The surface this binder covers is a mostly helical patch on an HTH arsR-type domain-containing protein, bordered by short strands and loops.

Target sequence: MPDPSPEQPLYEIKANLFKALAHPARIRVLEILSTNGEPTAVSELLTATELEPTLLSQHLGVLKRHHVVTGNRTGNAVFYELAHPKISDLLVIARTFLIDTLGAQREQFDAISSLPPVTPR

The starting design is a minibinder of 67 residues in three helices: SEEELKEELRRLGRRVFARKYAEDYEDDDEESRRETISDSVYDLIMMFEDDEEYLRYLLRKFKRYLQ

All structures and outcomes here are computed rather than measured, with each mutation's effect inferred from a predicted complex. Each trial modifies the best design so far, called the template, and is compared with it.

Q: Should I prioritize F62Y when choosing which binders to make?

A: Yes, predicted binding rises, and this becomes the template. In the binder's third helix, F62 only grazes target T54. Tyrosine keeps the ring and adds a hydroxyl, and it both rests against T54 and hydrogen bonds to it, a plausible source of the gain.

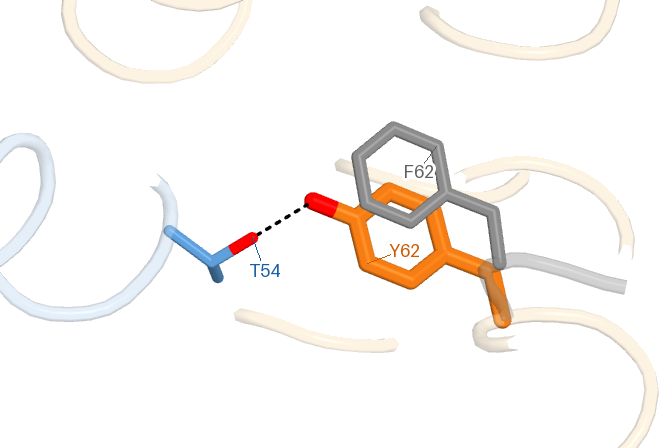
F62Y beside target T54, with the old side chain gray, the new one orange and the target blue. These views use one predicted model apiece and draw its polar contacts as dashes; only those that persist from model to model count as bonds in the text.

Q: Does Y21E leave binding intact?

A: No, it impairs modelled binding. Y21, in the first helix, lies against target L55 and Q58. Glutamate instead meets target V62 and forms a salt bridge with R65, which apparently cannot make up for the ring's packing.

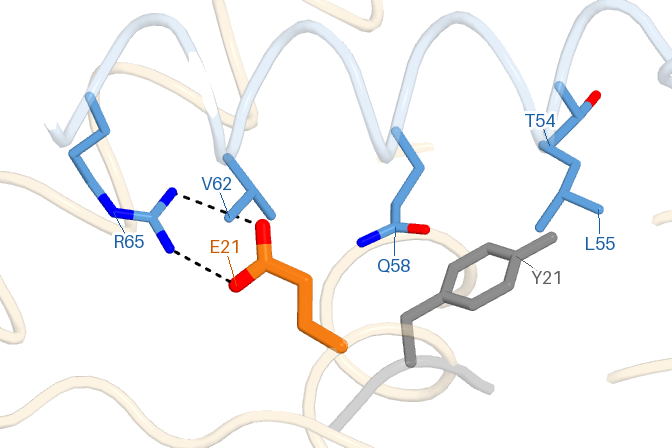
Y21E with target T54, L55, Q58, V62 and R65.

Q: If you tried D28S/S40P/L58R/Y62F, what would you anticipate?

A: A large predicted decline, with no reliable placement of the binder. The mutations remove loop residue D28's salt bridge to target R65 and undo the tyrosine gain. Proline may also distort the second helix where S40 hydrogen bonds to target S57, but no single cause is isolated.

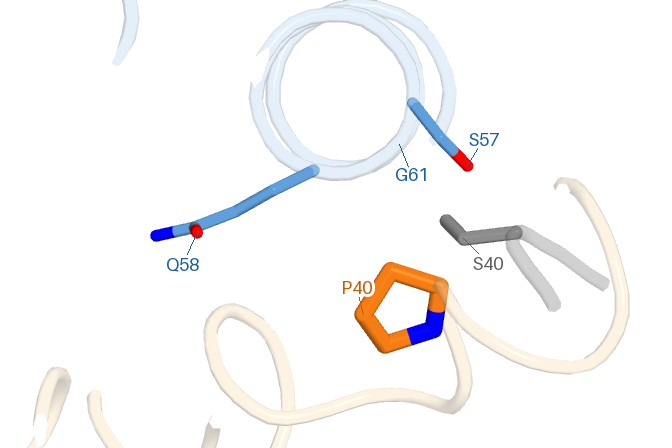
S40P with target S57, Q58 and G61.

Q: Would you keep the Y21T variant or drop it?

A: Drop it; predicted binding suffers badly, and the complex becomes uncertain. Threonine is probably too short to replace a ring lying across target L55 and Q58, and its branched shape is less suited to a helix.

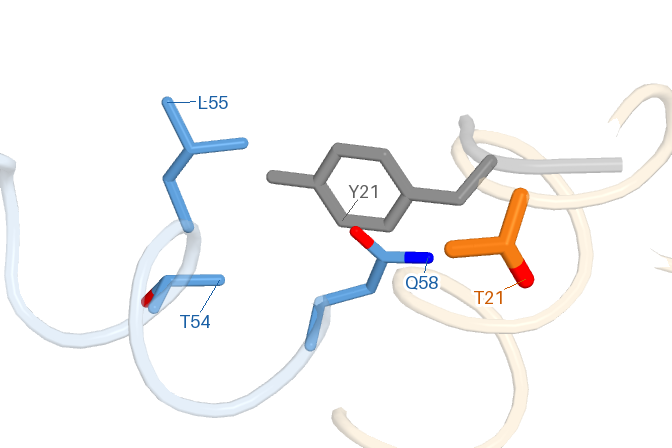
Y21T laid onto the template's pose, with target T54, L55 and Q58.

Q: Should I prioritize F17Y/Y25W/T36R/M46E?

A: No, computed binding falls sharply, and no convincing complex emerges. In the template, T36 touches target G61 and R65, so arginine there could bring crowding and charge repulsion. But F17's packing against target T54 and Q58 and M46's against R73, N76 and V78 are also at stake, so the cause stays open.

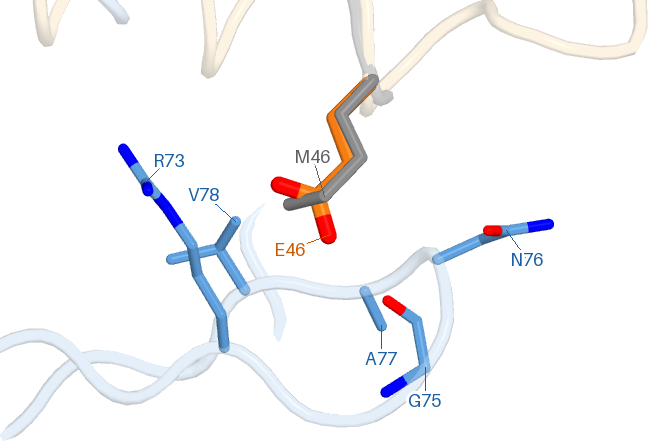
M46E laid onto the template's pose, near target R73, N76 and V78.

Q: Does F17S leave binding intact?

A: No, predicted binding is severely impaired, and the binder's position is unresolved. F17 in the first helix covers target T54 and Q58. Even polar residues offer carbon surfaces for a ring to lean on, and serine is likely too small to reach them.

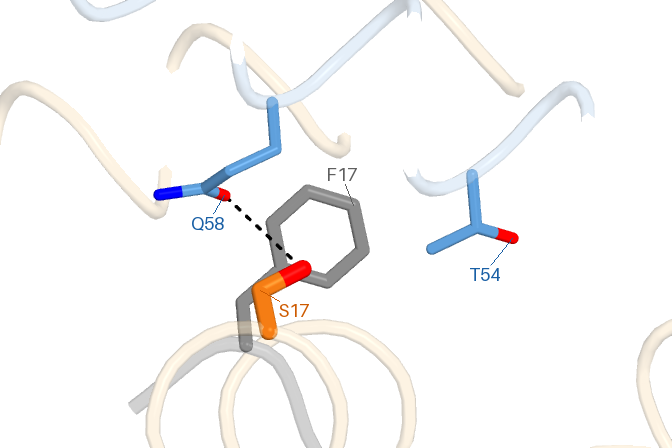
F17S with target T54 and Q58.

Q: What would you anticipate from D27G/S32A/M46F/Y62F?

A: A steep predicted decline, without a trustworthy structure. The binder gives up D27's salt bridge to target K19 and Y62's hydrogen bond to target T54, while glycine may loosen its loop. These effects cannot be separated from those of the two mutations in the second helix.

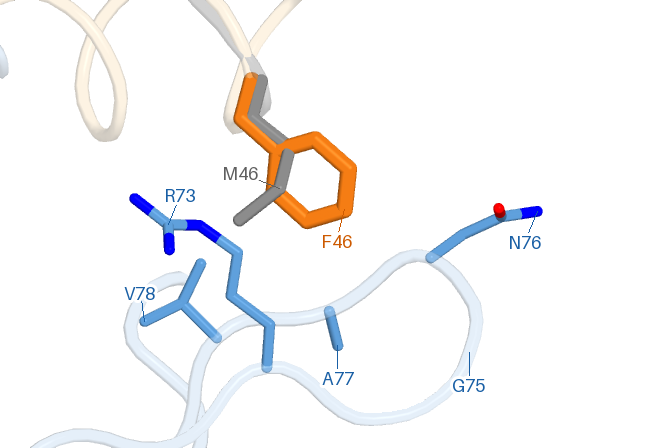
M46F near target R73, N76 and V78.

Q: Would you keep Y21D or drop it?

A: Drop it; modelled binding suffers. Like glutamate, aspartate trades packing against target L55 and Q58 for a salt bridge with R65. The binder's D28 also loses its own bridge to that arginine, suggesting that the two acids compete for one partner.

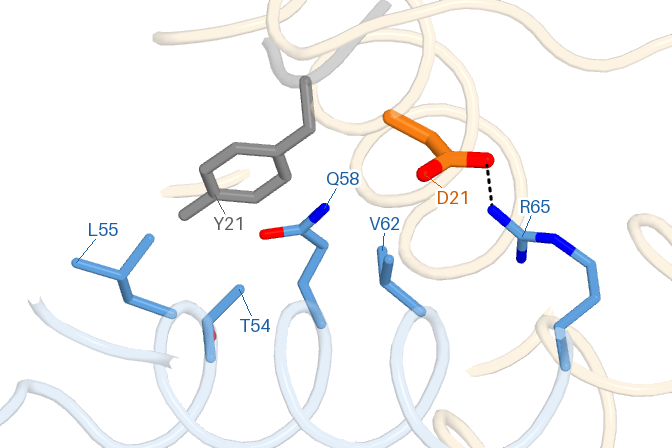
Y21D with target T54, L55, Q58, V62 and R65.

Q: Does D28Y deserve priority?

A: Yes, predicted binding rises, and D28Y joins F62Y in the template. This loop position exchanges its salt bridge with target R65 for packing against P2, R65 and H66, plus a hydrogen bond to H66. The binder's S32 also gains a hydrogen bond to target R65. A broad ring with a polar tip seems to suit this spot better than a charge does.

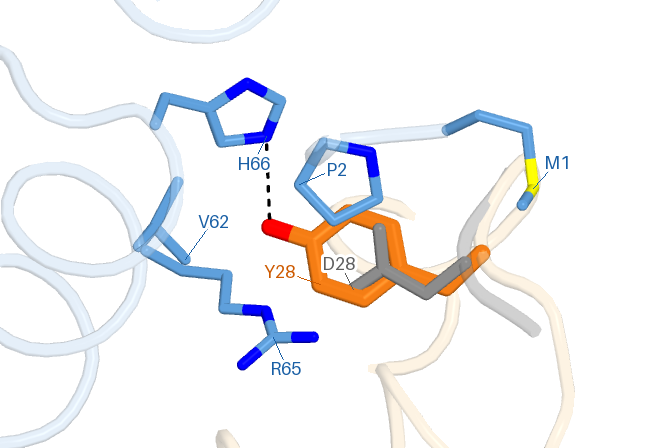
D28Y with target M1, P2, V62, R65 and H66.

Q: Does D29S/S40A/Y42D/M46R leave binding intact?

A: Yes, it is essentially untouched in the prediction, and the template stays. Alanine at 40 retains the backbone hydrogen bond to target S57, while S29 and D42 only skim target M1 and R73, respectively. The new R46 hydrogen bonds to the backbone of target G75 but brings its positive charge near R73, so gains and losses may cancel.

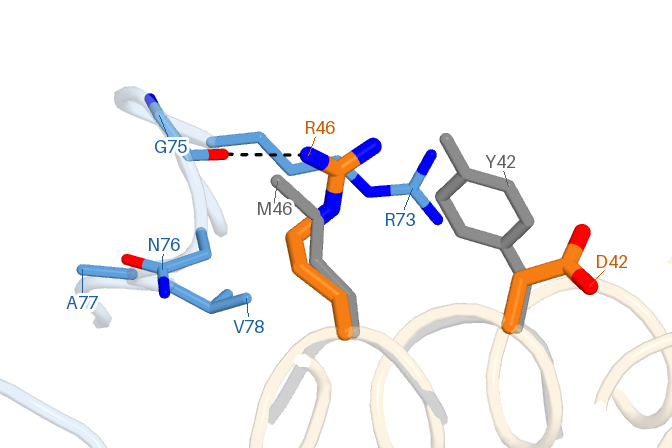
M46R and Y42D near target R73, G75, N76 and V78.

Q: If you tried Y28L/D29S/M46F/K61E, what would you expect?

A: Essentially no predicted change, so none is carried forward. Leucine at 28 keeps only the contact with target R65, and E61 loses lysine's salt bridge to target E52. Perhaps in compensation, F46 extends onto target A77 and V78, and the binder's D27 finds a hydrogen bond to target H66.

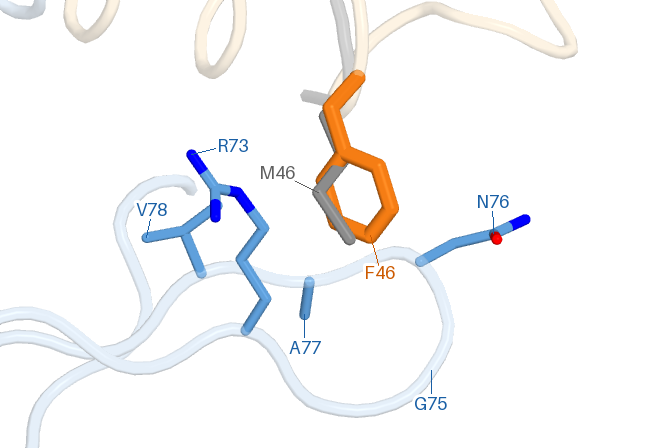
M46F with target R73, N76, A77 and V78.

Q: Would you keep M46H or drop it?

A: Either way; computed binding doesn't shift, and the template keeps methionine. Histidine preserves the packing against target R73 and N76 and adds a hydrogen bond to the backbone of G75. An extra bond need not help, since polar groups must give up water to form it.

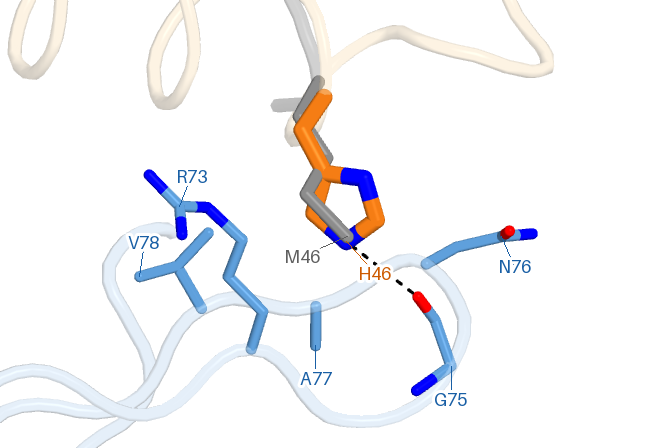
M46H near target R73, G75 and N76.

Q: Should I prioritize R33K?

A: No, predicted binding falls. Neither side chain at this position in the second helix holds a steady contact with the target, so direct contacts don't explain it. The binder does shift, losing Y21's packing against target T54 and L55 and D24's salt bridge to target R26.

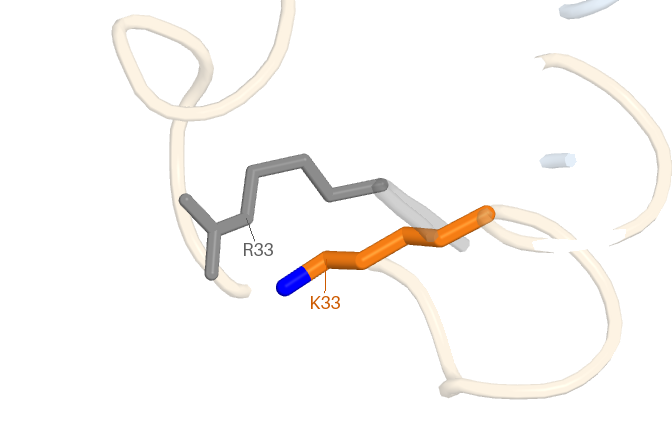
R33K, with no target residue close enough to draw.

Q: Does L44Y leave binding intact?

A: No, modelled binding drops steeply, with no dependable docking arrangement. L44 in the second helix nestles against target P53, T54 and S57. The longer, more rigid tyrosine probably cannot fit the same space.

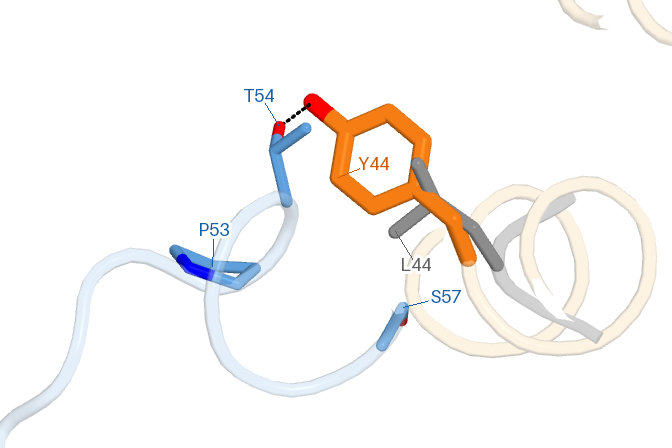
L44Y with target P53, T54 and S57.

Q: What outcome would you anticipate for E35S?

A: About the same predicted binding, so the template stands. Serine loses glutamate's salt bridge to target R65, but its neighbor in the second helix, T36, gains a hydrogen bond to that arginine. The bridge appears dispensable.

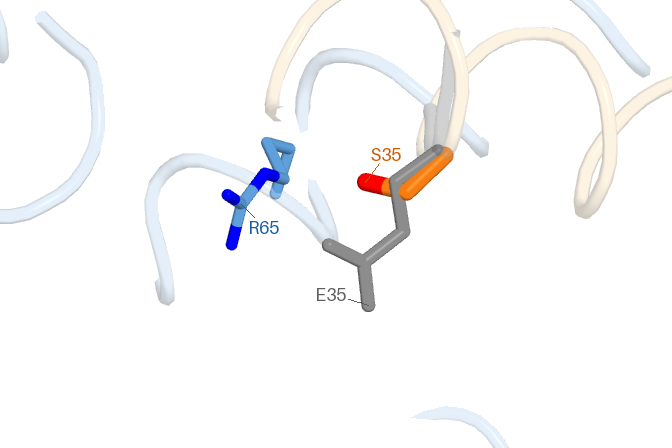
E35S beside target R65.

Q: Would you keep Y21F/S40A/M46H/M47Q or drop it?

A: Keep it; predicted binding improves, and all four enter the template. F21 preserves the ring's packing against target T54, L55 and Q58, A40 keeps the backbone bond to target S57, and Q47 touches target V42 as methionine did. H46 adds its bond to the backbone of target G75, yet that mutation was neutral alone. The contacts don't reveal which mutation or combination brings the gain.

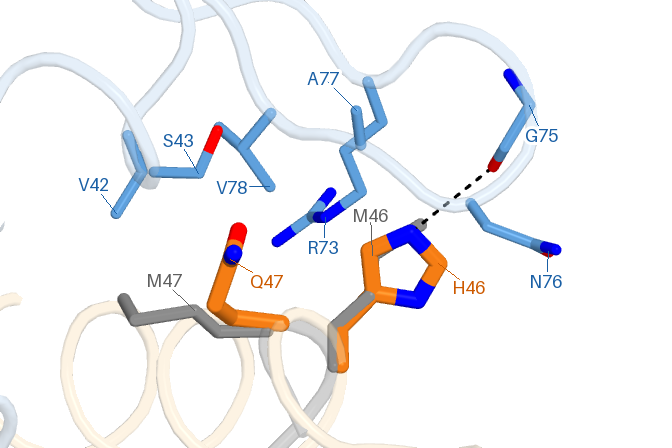
M46H and M47Q near target V42, S43, R73 and G75.

Q: Should D24E/S32V/A40R/F48L be a priority?

A: No, expected binding falls a long way, and the binder has no clear placement. Arginine may be too bulky where A40 sits against target S57, and valine cannot replace S32's hydrogen bond to target R65. D24's bonds to target R26 and Q58 and F48's packing against target P53 could suffer too, so no one mutation takes the blame.

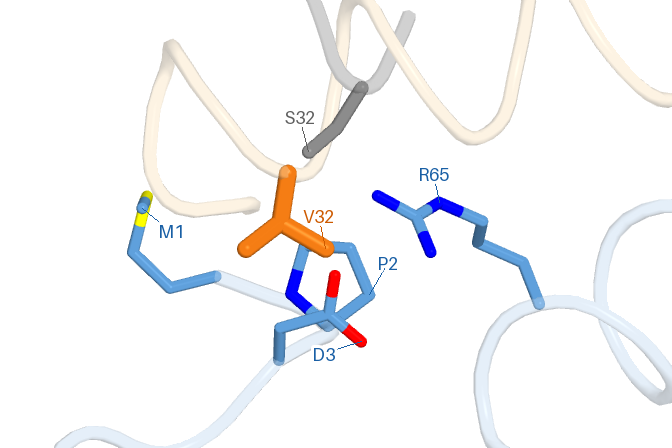
S32V laid onto the template's pose, with target M1, P2, D3 and R65.

Q: Does F21L leave binding intact?

A: No, it greatly impairs predicted binding. Leucine still meets target L55 and Q58 but swaps T54 for H59. Elsewhere, the binder's D24, D27 and Y28 lose contacts with target Q58, M1 and P2, respectively. Together with the earlier substitutions, this suggests that position 21 needs a flat aromatic ring, beyond simple hydrophobicity.

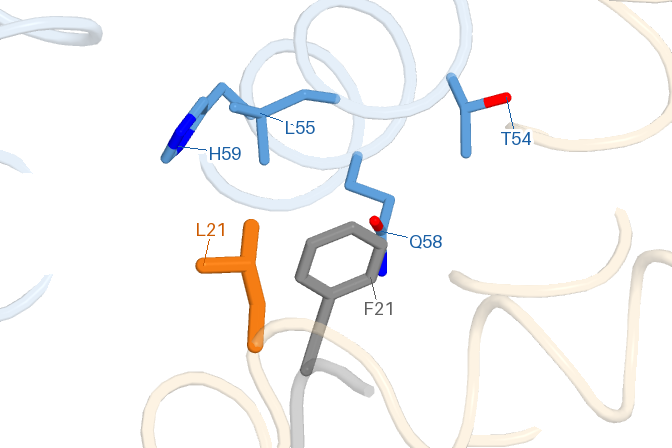
F21L with target T54, L55, Q58 and H59.

Q: If you tried S32A, what would you anticipate?

A: Essentially no change in computed binding, and serine stays. Alanine, early in the second helix, still touches target P2 but loses the hydrogen bond to R65. That arginine's other partners on the binder may make the loss easy to absorb.

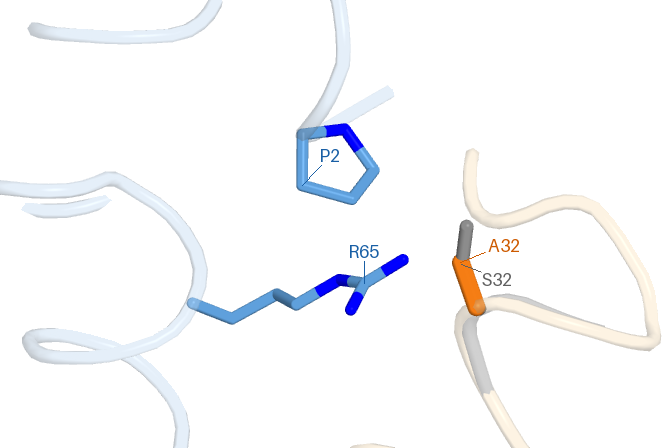
S32A with target P2 and R65.

The best design carries Y21F/D28Y/S40A/M46H/M47Q/F62Y. It has a confidently modelled interface and is predicted to bind far better than the starting design.

Final sequence: SEEELKEELRRLGRRVFARKFAEDYEDYDEESRRETISDAVYDLIHQFEDDEEYLRYLLRKYKRYLQ

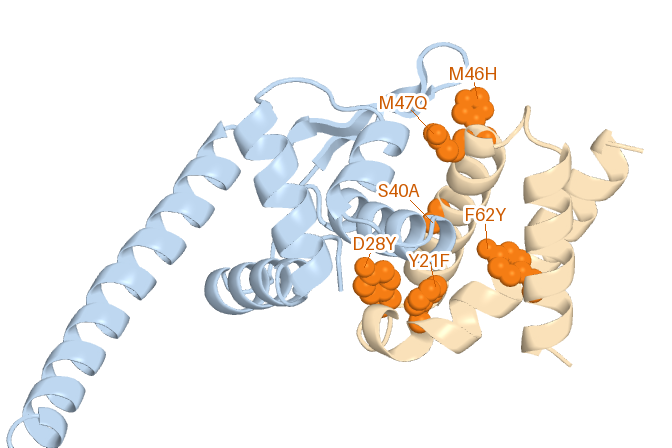
The whole final complex, with the target pale blue, the binder pale orange and side chains that differ from the start as orange spheres.

The predictions favor a binder that covers the target's P53 to Q58 stretch closely: aromatic rings at binder positions 17 and 21, leucine at 44, a small residue at 40, and tyrosine at 62 to hydrogen bond with target T54. Tyrosine at 28 is preferred over aspartate beside target P2, R65 and H66. Around these, binder acids meet the target's positive charges, D24 with R26, D27 with K19, and D39 and D43 with K64 and R73, though none of these acids is tested alone.

Binder positions 32, 35 and 46 appear more forgiving. The predictions argue against removing the rings at 17 or 21, even in exchange for a salt bridge at 21, against enlarging 44 to tyrosine, and against assuming that a mild swap such as R33K is harmless because it makes no steady contact with the target.